How does a small helical protein grip a surface where greasy side chains lie among histidines, charges and exposed backbone? It has to cover the nonpolar parts without stranding polar groups that give up their water. That is the problem at this site on a putative pre-16S rRNA nuclease from Pseudomonadota. Nothing here rests on binding measurements; every structure and effect is predicted.

Target sequence: MPEPAGTLLGIDFGLRTVGLAVGHHLTGSARPLEPIRYRDTDSLMEQLDDVLSQWRPALLVIGLPLGGDGDESDMSRRVRDFASRLAKRHDAIDIRFHDERLTSHAAAEHHASRRQQGRAKRRDAERLDSVAASLILESWMGEHP

Starting binder, 64 residues: ELTPQEKKLLQQGVFFFFAAKEELGRNGGFSPETQEKLRRFLEDPPDKPHFKEVAREIRELLRR

Here is the predicted structure of the unmutated complex.
């Protein structure tokens, strides 16, 4: 049977940790997944292979951290390089960027420092990356109903 | 159009579907509670395309 085009994956790329979230187009809601910790590109790509095999998303949404004026930043260039490598490895999966300035500022600031109920602590900093991925994905779905 | 109750049911179904996929990847199987909630969703879903799509995804996940 063909796989329905319902599952989306959100990605918040970082230098040591990649935040992940899964969402569904019918609900417009996303939930954080276990983030990926990595030391090098090969280990990151191998862990992403497992995630993509498990979730088989129809679409990836990767946050793009542009500068305040909309120009490329050092990190946005790294995100584009990451996406290019991922696309070559998984050419059947549609990859989209989402400008992180379009994500809700209040929600992003809140989750960058604490979880919704304030339960997350600083040792859960990598889980904050996955919360960021969920906000990116929800923001993207809200703009593409 | 979905009613508010139907939207809540759909969100619950998707939530349990994702929870089951996460459990499967972590543990190789589903908890009995998760499996029961998925089966309950399949018993008598509203007759609308949204529910048919999620039900299909759930049935494929449970088929082993």
């Amino acid at each position: 049977m063909p796989e329905p085009a319902g599952t989306l994956l959100g990605i918040d790329f970082g230098l040591r940790t990649v935040g992940l979230a899964v969402g569904h187009h019918l609900t417009g809601s996303a939930r954080p997944l276990e983030p990926i910790r990595y030391r090098d590109t090969d280990s990151l790509m191998e862990q992403l292979d497992d995630v993509l095999s498990q979730w088989r998303p129809a679409l990836l949404v990767i946050g793009l951290p542009l500068g305040g004026d909309g120009d490329e930043s050092d990190m946005s260039r790294r995100v584009r390089d990451f996406a290019s490598r991922l696309a070559k490895r998984h050419d059947a999966i549609d990859i989209r960027f989402h400008d992180e300035r379009l994500t809700s500022h209040a929600a992003a600031e809140h989750h960058a420092s604490r979880r919704q109920q304030g339960r997350a602590k600083r040792r859960d900093a990598e889980r904050l990356d996955s919360v960021a991925a969920s906000l990116i994905l929800e923001s993207w779905m809200g703009e593409h109903p | 159009e979905l009613t508010p109750q139907e939207k809540k049911l759909l969100q619950q179904g998707v939530f349990f579907f994702f929870a089951a996929k996460e459990e499967l990847g972590r543990n190789g199987g589903f908890s009995p509670e998760t499996q029961e909630k998925l089966r309950r969703f399949l018993e008598d879903p509203p007759d609308k395309p949204h529910f048919k799509e999620v039900a299909r995804e759930i049935r494929e996940l449970l088929r082993r």

The binder faces the site with its first and third helices. Each trial changes the parent, meaning the best design so far, and is compared with it.

Is H50E+E53Q an affinity-raising pair of changes?

Prediction: Yes, affinity improves, and this variant becomes the parent. Both third-helix positions rest against target L26 before and after, while Q53 lacks the hydrogen bond that E53 makes to target H25. The pair moves a negative charge one turn along the helix, but the contacts neither explain the gain nor show which change provides it.

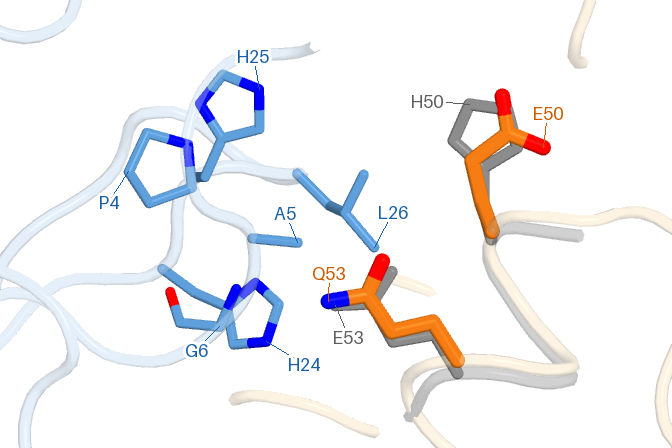
H50E+E53Q near target H24, H25 and L26, with old side chains gray, new ones orange and target residues blue. Here and below, any dashes link polar atoms that lie close in one sampled model; only those that persist from model to model count as bonds in the text.

Which direction does affinity for the target move with E57Y?

Prediction: Steeply downward. Binder E57, in the third helix, hydrogen-bonds to target H24, and with tyrosine there is no reliable placement of the binder. A bulky, uncharged ring probably cannot reproduce the carboxylate's bonding geometry.

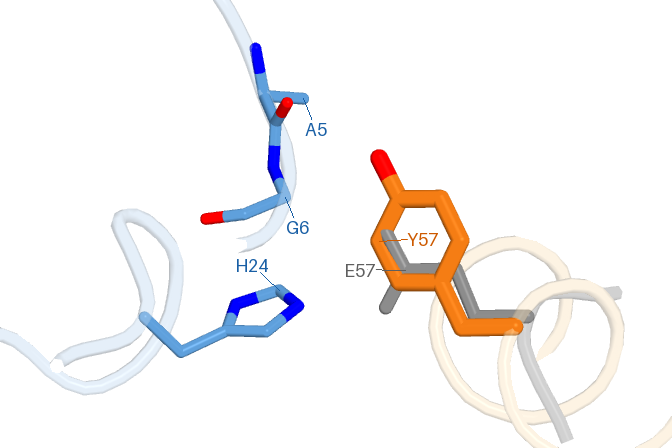
E57Y, laid onto the parent's pose, near target A5, G6 and H24.

Does F18I+K21I gain or lose affinity compared with the parent?

Prediction: It loses a great deal, and the binding arrangement becomes uncertain. In the first helix, F18 lies against target T7, V22, G23, H24, R31 and W55, while K21 touches target W55 and hydrogen-bonds with it and Q54. Isoleucine offers neither a broad ring nor a charged tip, so either change could be responsible.

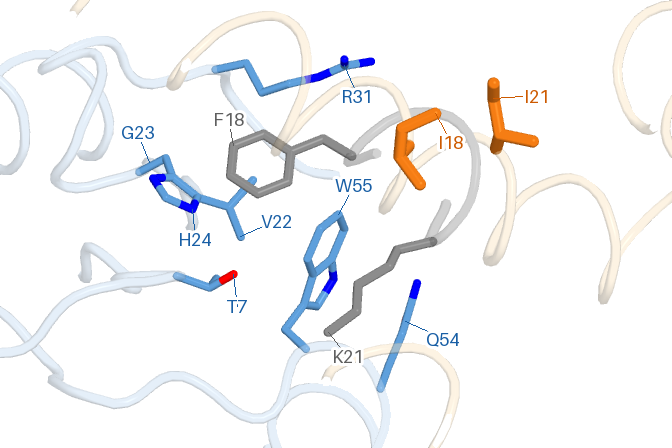
F18I+K21I, laid onto the parent's pose, near target V22, H24, Q54 and W55.

What is the net effect of Q11M on binding?

Prediction: A large net loss. Methionine at this first-helix position leans on target T27 just as glutamine does, so the contacts leave the drop unexplained. The polar amide may suit this threonine- and serine-bearing stretch better than a thioether does.

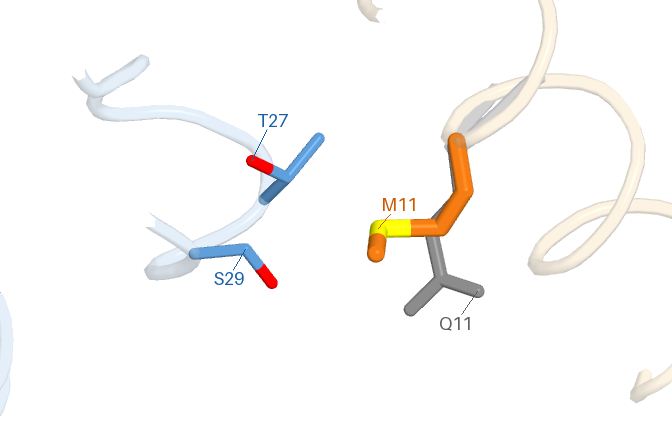
Q11M near target T27 and S29.

How does F15S+K21D rate as a modification to binding?

Prediction: Very harmful, most likely, with no dependable pose. Binder F15 only grazes target R31 in the parent, whereas K21 engages target Q54 and W55. A short, charged aspartate would cover the tryptophan poorly, making it the likelier cause, though the two effects are not separated.

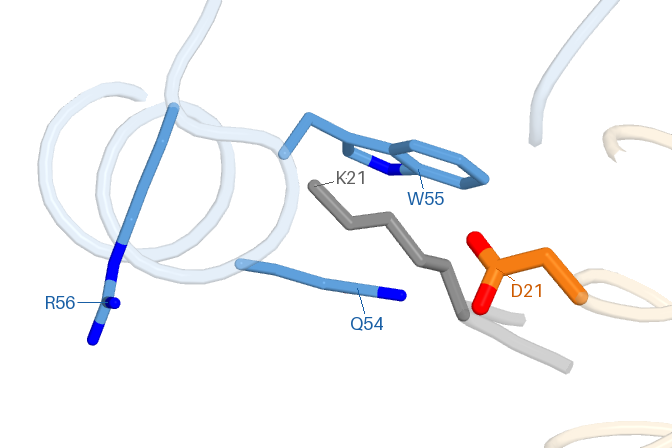
K21D near target Q54, W55 and R56.

Is V14I a gain-of-affinity substitution?

Prediction: No, it reduces affinity. Both side chains sit against target H24 and T27 from the first helix. With the same partners retained, one inference is that the space is already filled and the extra carbon crowds it.

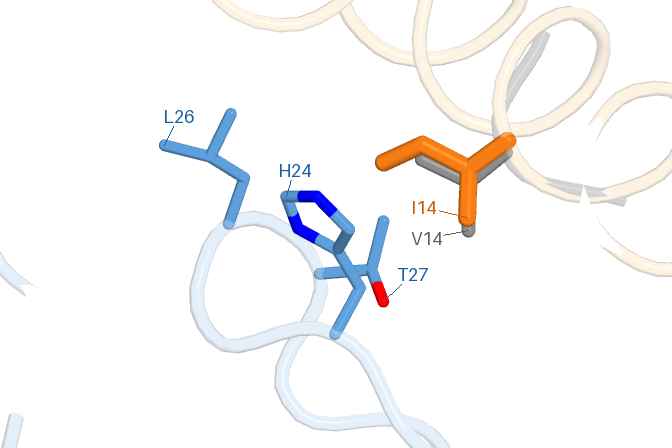
V14I near target H24, L26 and T27.

Which way does affinity move with F15I+F18K?

Prediction: Far downward, and the binder finds no convincing position. Binder F15 contributes little contact, but F18 spans the target patch around V22, G23 and W55. Lysine would put a charge on that largely nonpolar surface, near target R31, which plausibly accounts for much of the loss.

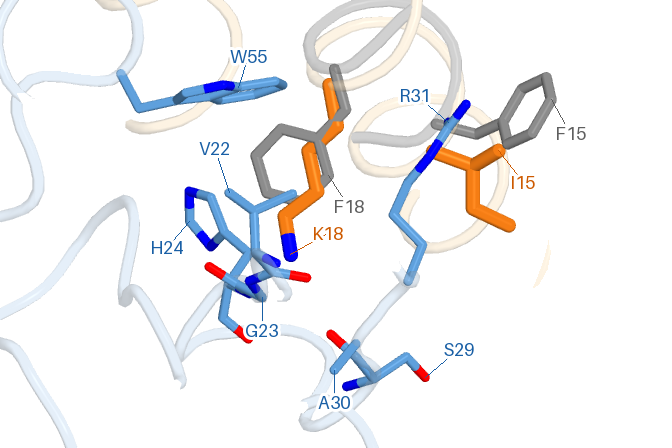
F15I+F18K, laid onto the parent's pose, near target V22, G23, R31 and W55.

Does the F18I+E22L variant gain or lose affinity?

Prediction: It loses heavily, again without a trustworthy pose. Besides the ring of F18, the first helix gives up E22, which forms a salt bridge with target R31 and touches target W55. Every pair that removes F18 has fared this way, suggesting that the ring is an anchor.

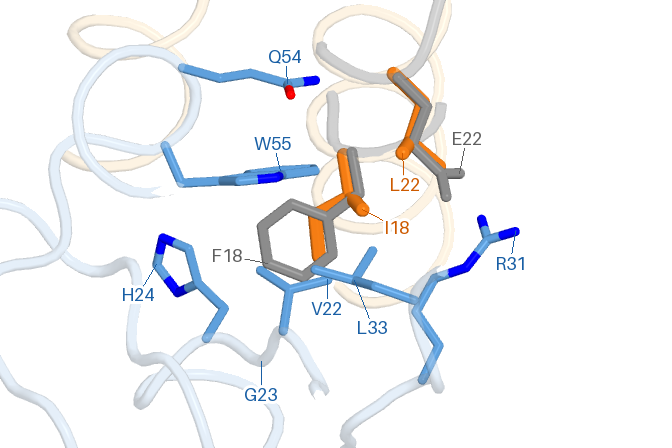
F18I+E22L near target V22, R31, L33 and W55.

What is the net effect on binding of K21I alone?

Prediction: A net gain, and the change is carried forward. Isoleucine loses lysine's hydrogen bond to the backbone of target W55, but keeps the backbone bond to target Q54 and nestles against both residues. Binder R64 also gains a hydrogen bond to the target Q54 backbone and contact with target R56, while binder F18 stops leaning on target R31. Nonpolar cover seems to suit this spot better than charge, which points to F18I as the trouble in F18I+K21I.

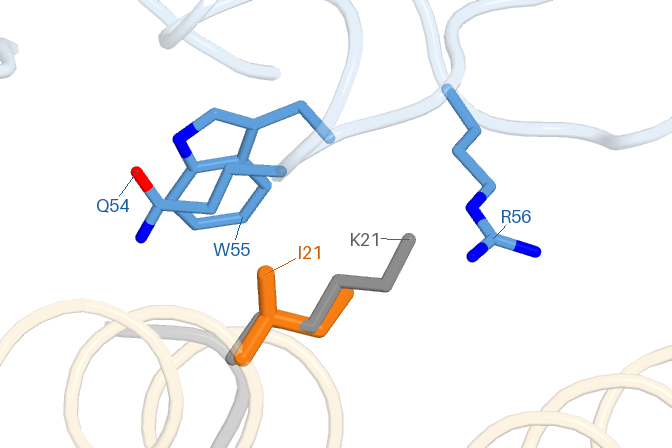
K21I near target Q54, W55 and R56.

How does F15D rate as a modification?

Prediction: Beneficial, most likely, and it joins the parent. Neither residue at this first-helix position keeps steady contact with the target, but binder Q11 gains a hydrogen bond to target S29. The benefit may be indirect, perhaps a small shift of the helix. It also suggests that the earlier pairs containing F15S and F15I suffered mainly from their other changes.

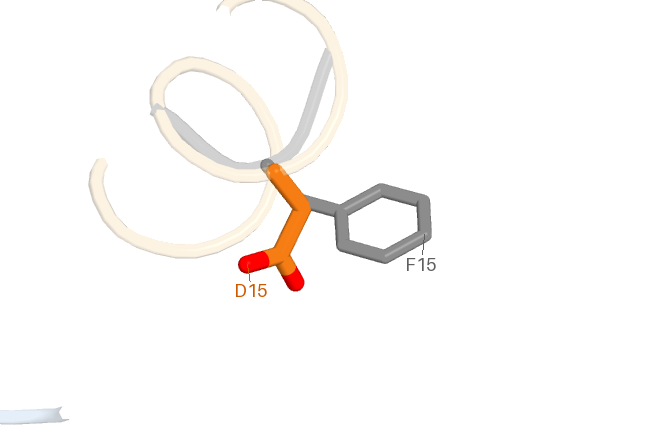
F15D, with no target residue close enough to be drawn.

Do L10F+F17Y together raise affinity?

Prediction: No, they reduce it greatly. In the first helix, position 10 still contacts target L26 and T27, and position 17 still only brushes target T7. The contacts offer no explanation, although either larger side chain might fit less well.

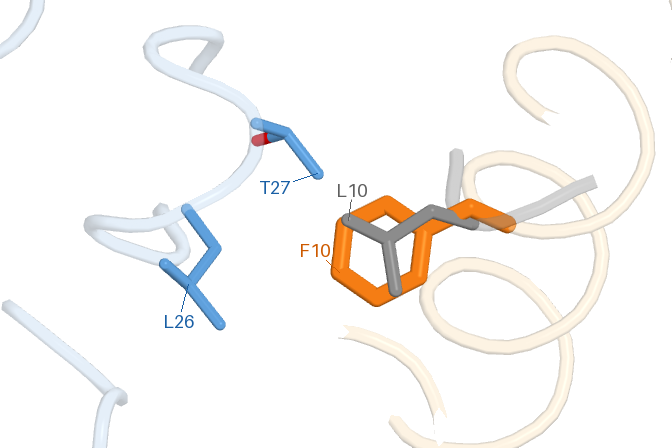
L10F near target L26 and T27.

Which direction does affinity move with E22A?

Prediction: Nowhere much; it stays about level, and the parent is kept. Alanine gives up the salt bridge to target R31 but still touches target W55. The ion pair may barely repay the cost of shedding water, which casts further suspicion on F18I in F18I+E22L.

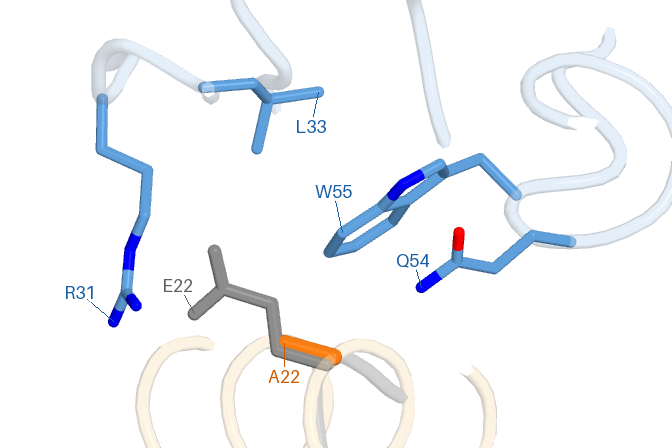
E22A near target R31, L33 and W55.

Does I21L gain or lose affinity against the parent?

Prediction: It loses affinity. Leucine keeps the backbone bond to target Q54 and the contact with target W55, but no longer packs against that glutamine, and binder R64 loses its hydrogen bond there. Since the two side chains are isomers, shape appears to matter as well as greasiness.

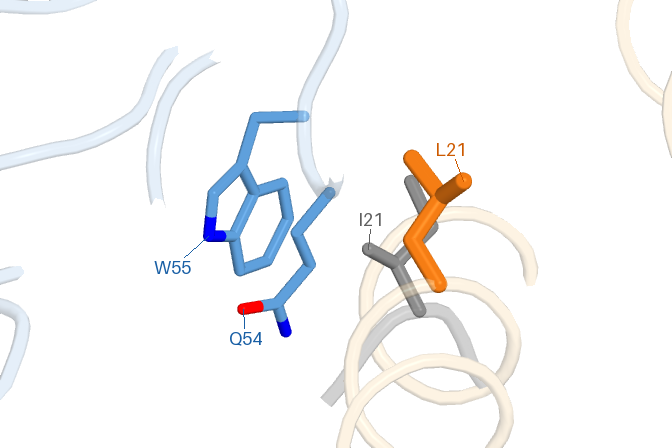
I21L near target Q54 and W55.

What is the net effect of E57D+E60Y on binding?

Prediction: A large net loss. In this parent, binder E57 hydrogen-bonds to both target H24 and the backbone of target G6; the shorter aspartate reaches only H24. Binder R56 also loses its contact and salt bridge with target E3. Position 60 just skims target R56 either way, so reduced reach at 57 is a plausible cause, though the tyrosine may contribute.

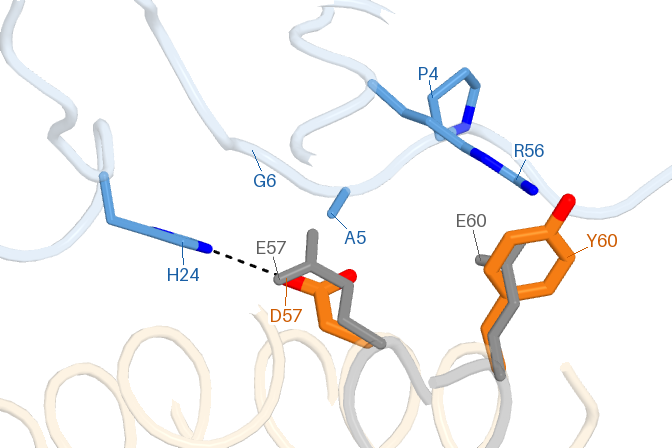
E57D+E60Y near target G6, H24 and R56.

How does R56K+E60D rate as a modification?

Prediction: Neutral, most likely, so the parent stands. In the third helix, lysine trades arginine's salt bridge with target E3 for a glancing contact, and D60 loses the faint touch that E60 has with target R56. These peripheral interactions seem to count for little.

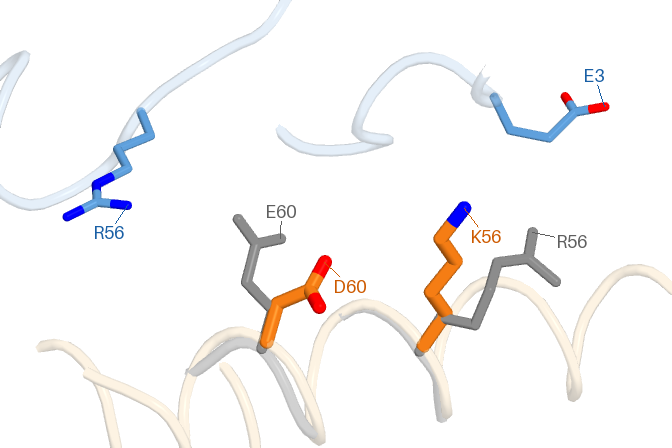
R56K+E60D near target E3 and R56.

Is E50F+E57Y a gain-of-affinity combination?

Prediction: No, affinity falls sharply and the pose is unreliable. Phenylalanine might seem a natural partner for target L26, which binder E50 touches, but tyrosine removes the carboxylate that bonds to target G6 and H24. E57Y alone has a similar effect on an earlier parent, so little can be learned about E50F.

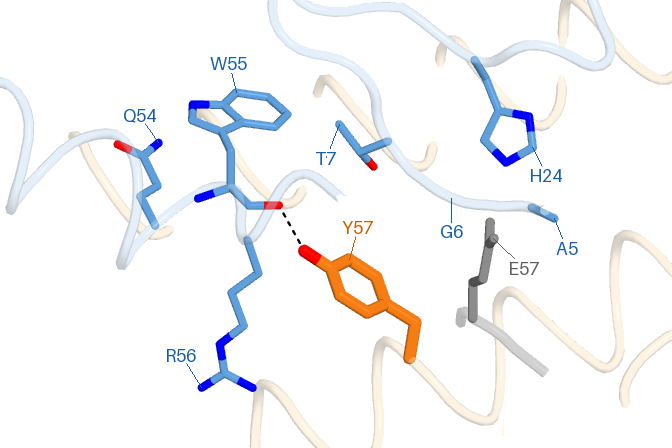
E57Y near target G6, T7 and H24.

Which way does affinity move with R56Y+E57D?

Prediction: Downward. Binder Y56 lies against target E3 without a salt bridge, and D57 again holds target H24 but misses G6. Because losing that salt bridge is tolerated in R56K+E60D, the shortened side chain at 57 is the stronger suspect.

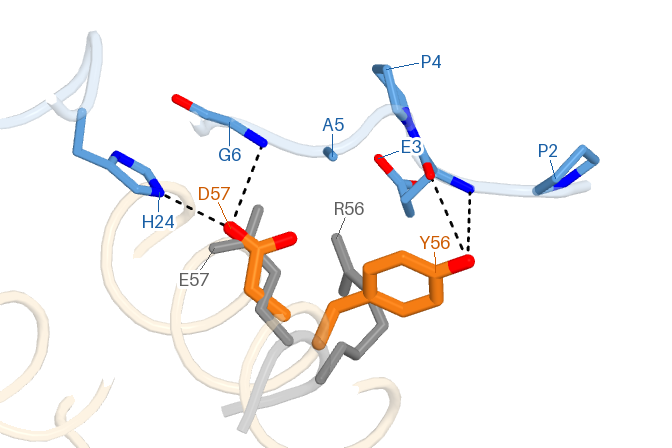
R56Y+E57D near target E3, G6 and H24.

Does V14N+V54I gain or lose affinity?

Prediction: It loses a great deal, and no clear pose emerges. Asparagine puts a polar amide where binder V14 fits against target H24 and T27, while isoleucine enlarges binder V54, a third-helix residue at the fringe of target H24 and L26. The loss fits a need for a small nonpolar residue at 14, but neither change is isolated.

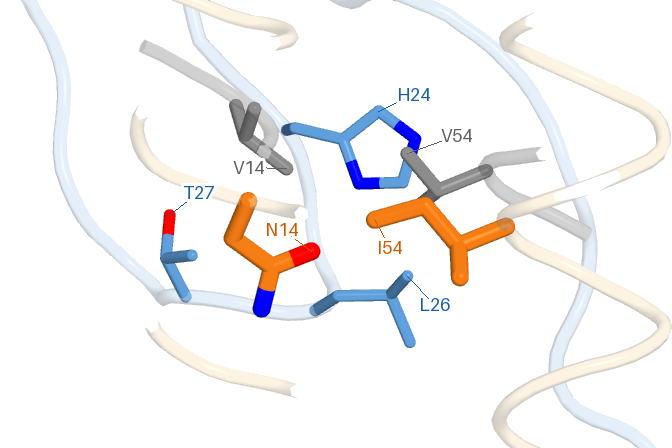
V14N+V54I near target H24, L26 and T27.

The best design overall carries F15D+K21I+H50E+E53Q. It is predicted to bind far better than the start, with a confidently modelled interface in which binder Q53 does hydrogen-bond to target H25.

Final sequence: ELTPQEKKLLQQGVDFFFAAIEELGRNGGFSPETQEKLRRFLEDPPDKPEFKQVAREIRELLRR

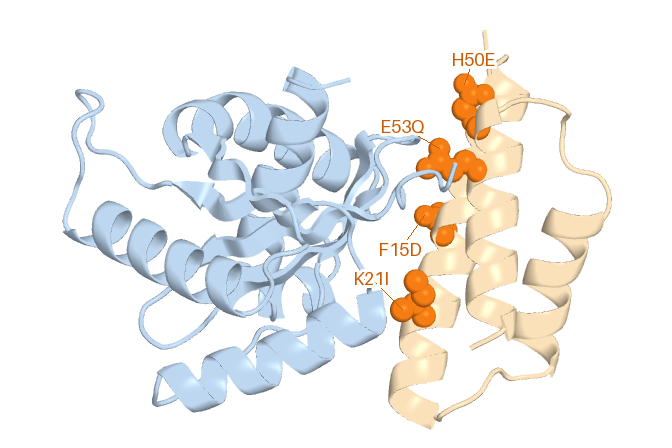
The final complex, with the target pale blue, the binder pale orange and side chains that differ from the start as orange spheres.

What does this target want from a binder? The predictions favor a first helix with a broad aromatic ring at 18 covering target V22, G23, H24 and W55, although F18 is never changed alone. Around it they favor a compact valine at 14 against target H24 and T27, isoleucine at 21 against target Q54 and W55, and glutamine at 11 beside target T27 and S29. Leucine is the safer choice at 10, and aspartate is preferred to phenylalanine at 15, off the contact surface.

From the third helix, they favor a full-length glutamate at 57, reaching target H24 and the G6 backbone, and the E50 and Q53 pair beside target L26. The salt bridges from binder E22 and R56 look dispensable, each in its own trial. The predictions argue against removing the ring at 18, enlarging 14 or making it polar, placing methionine at 11 or leucine or aspartate at 21, and giving 57 a shorter or aromatic side chain.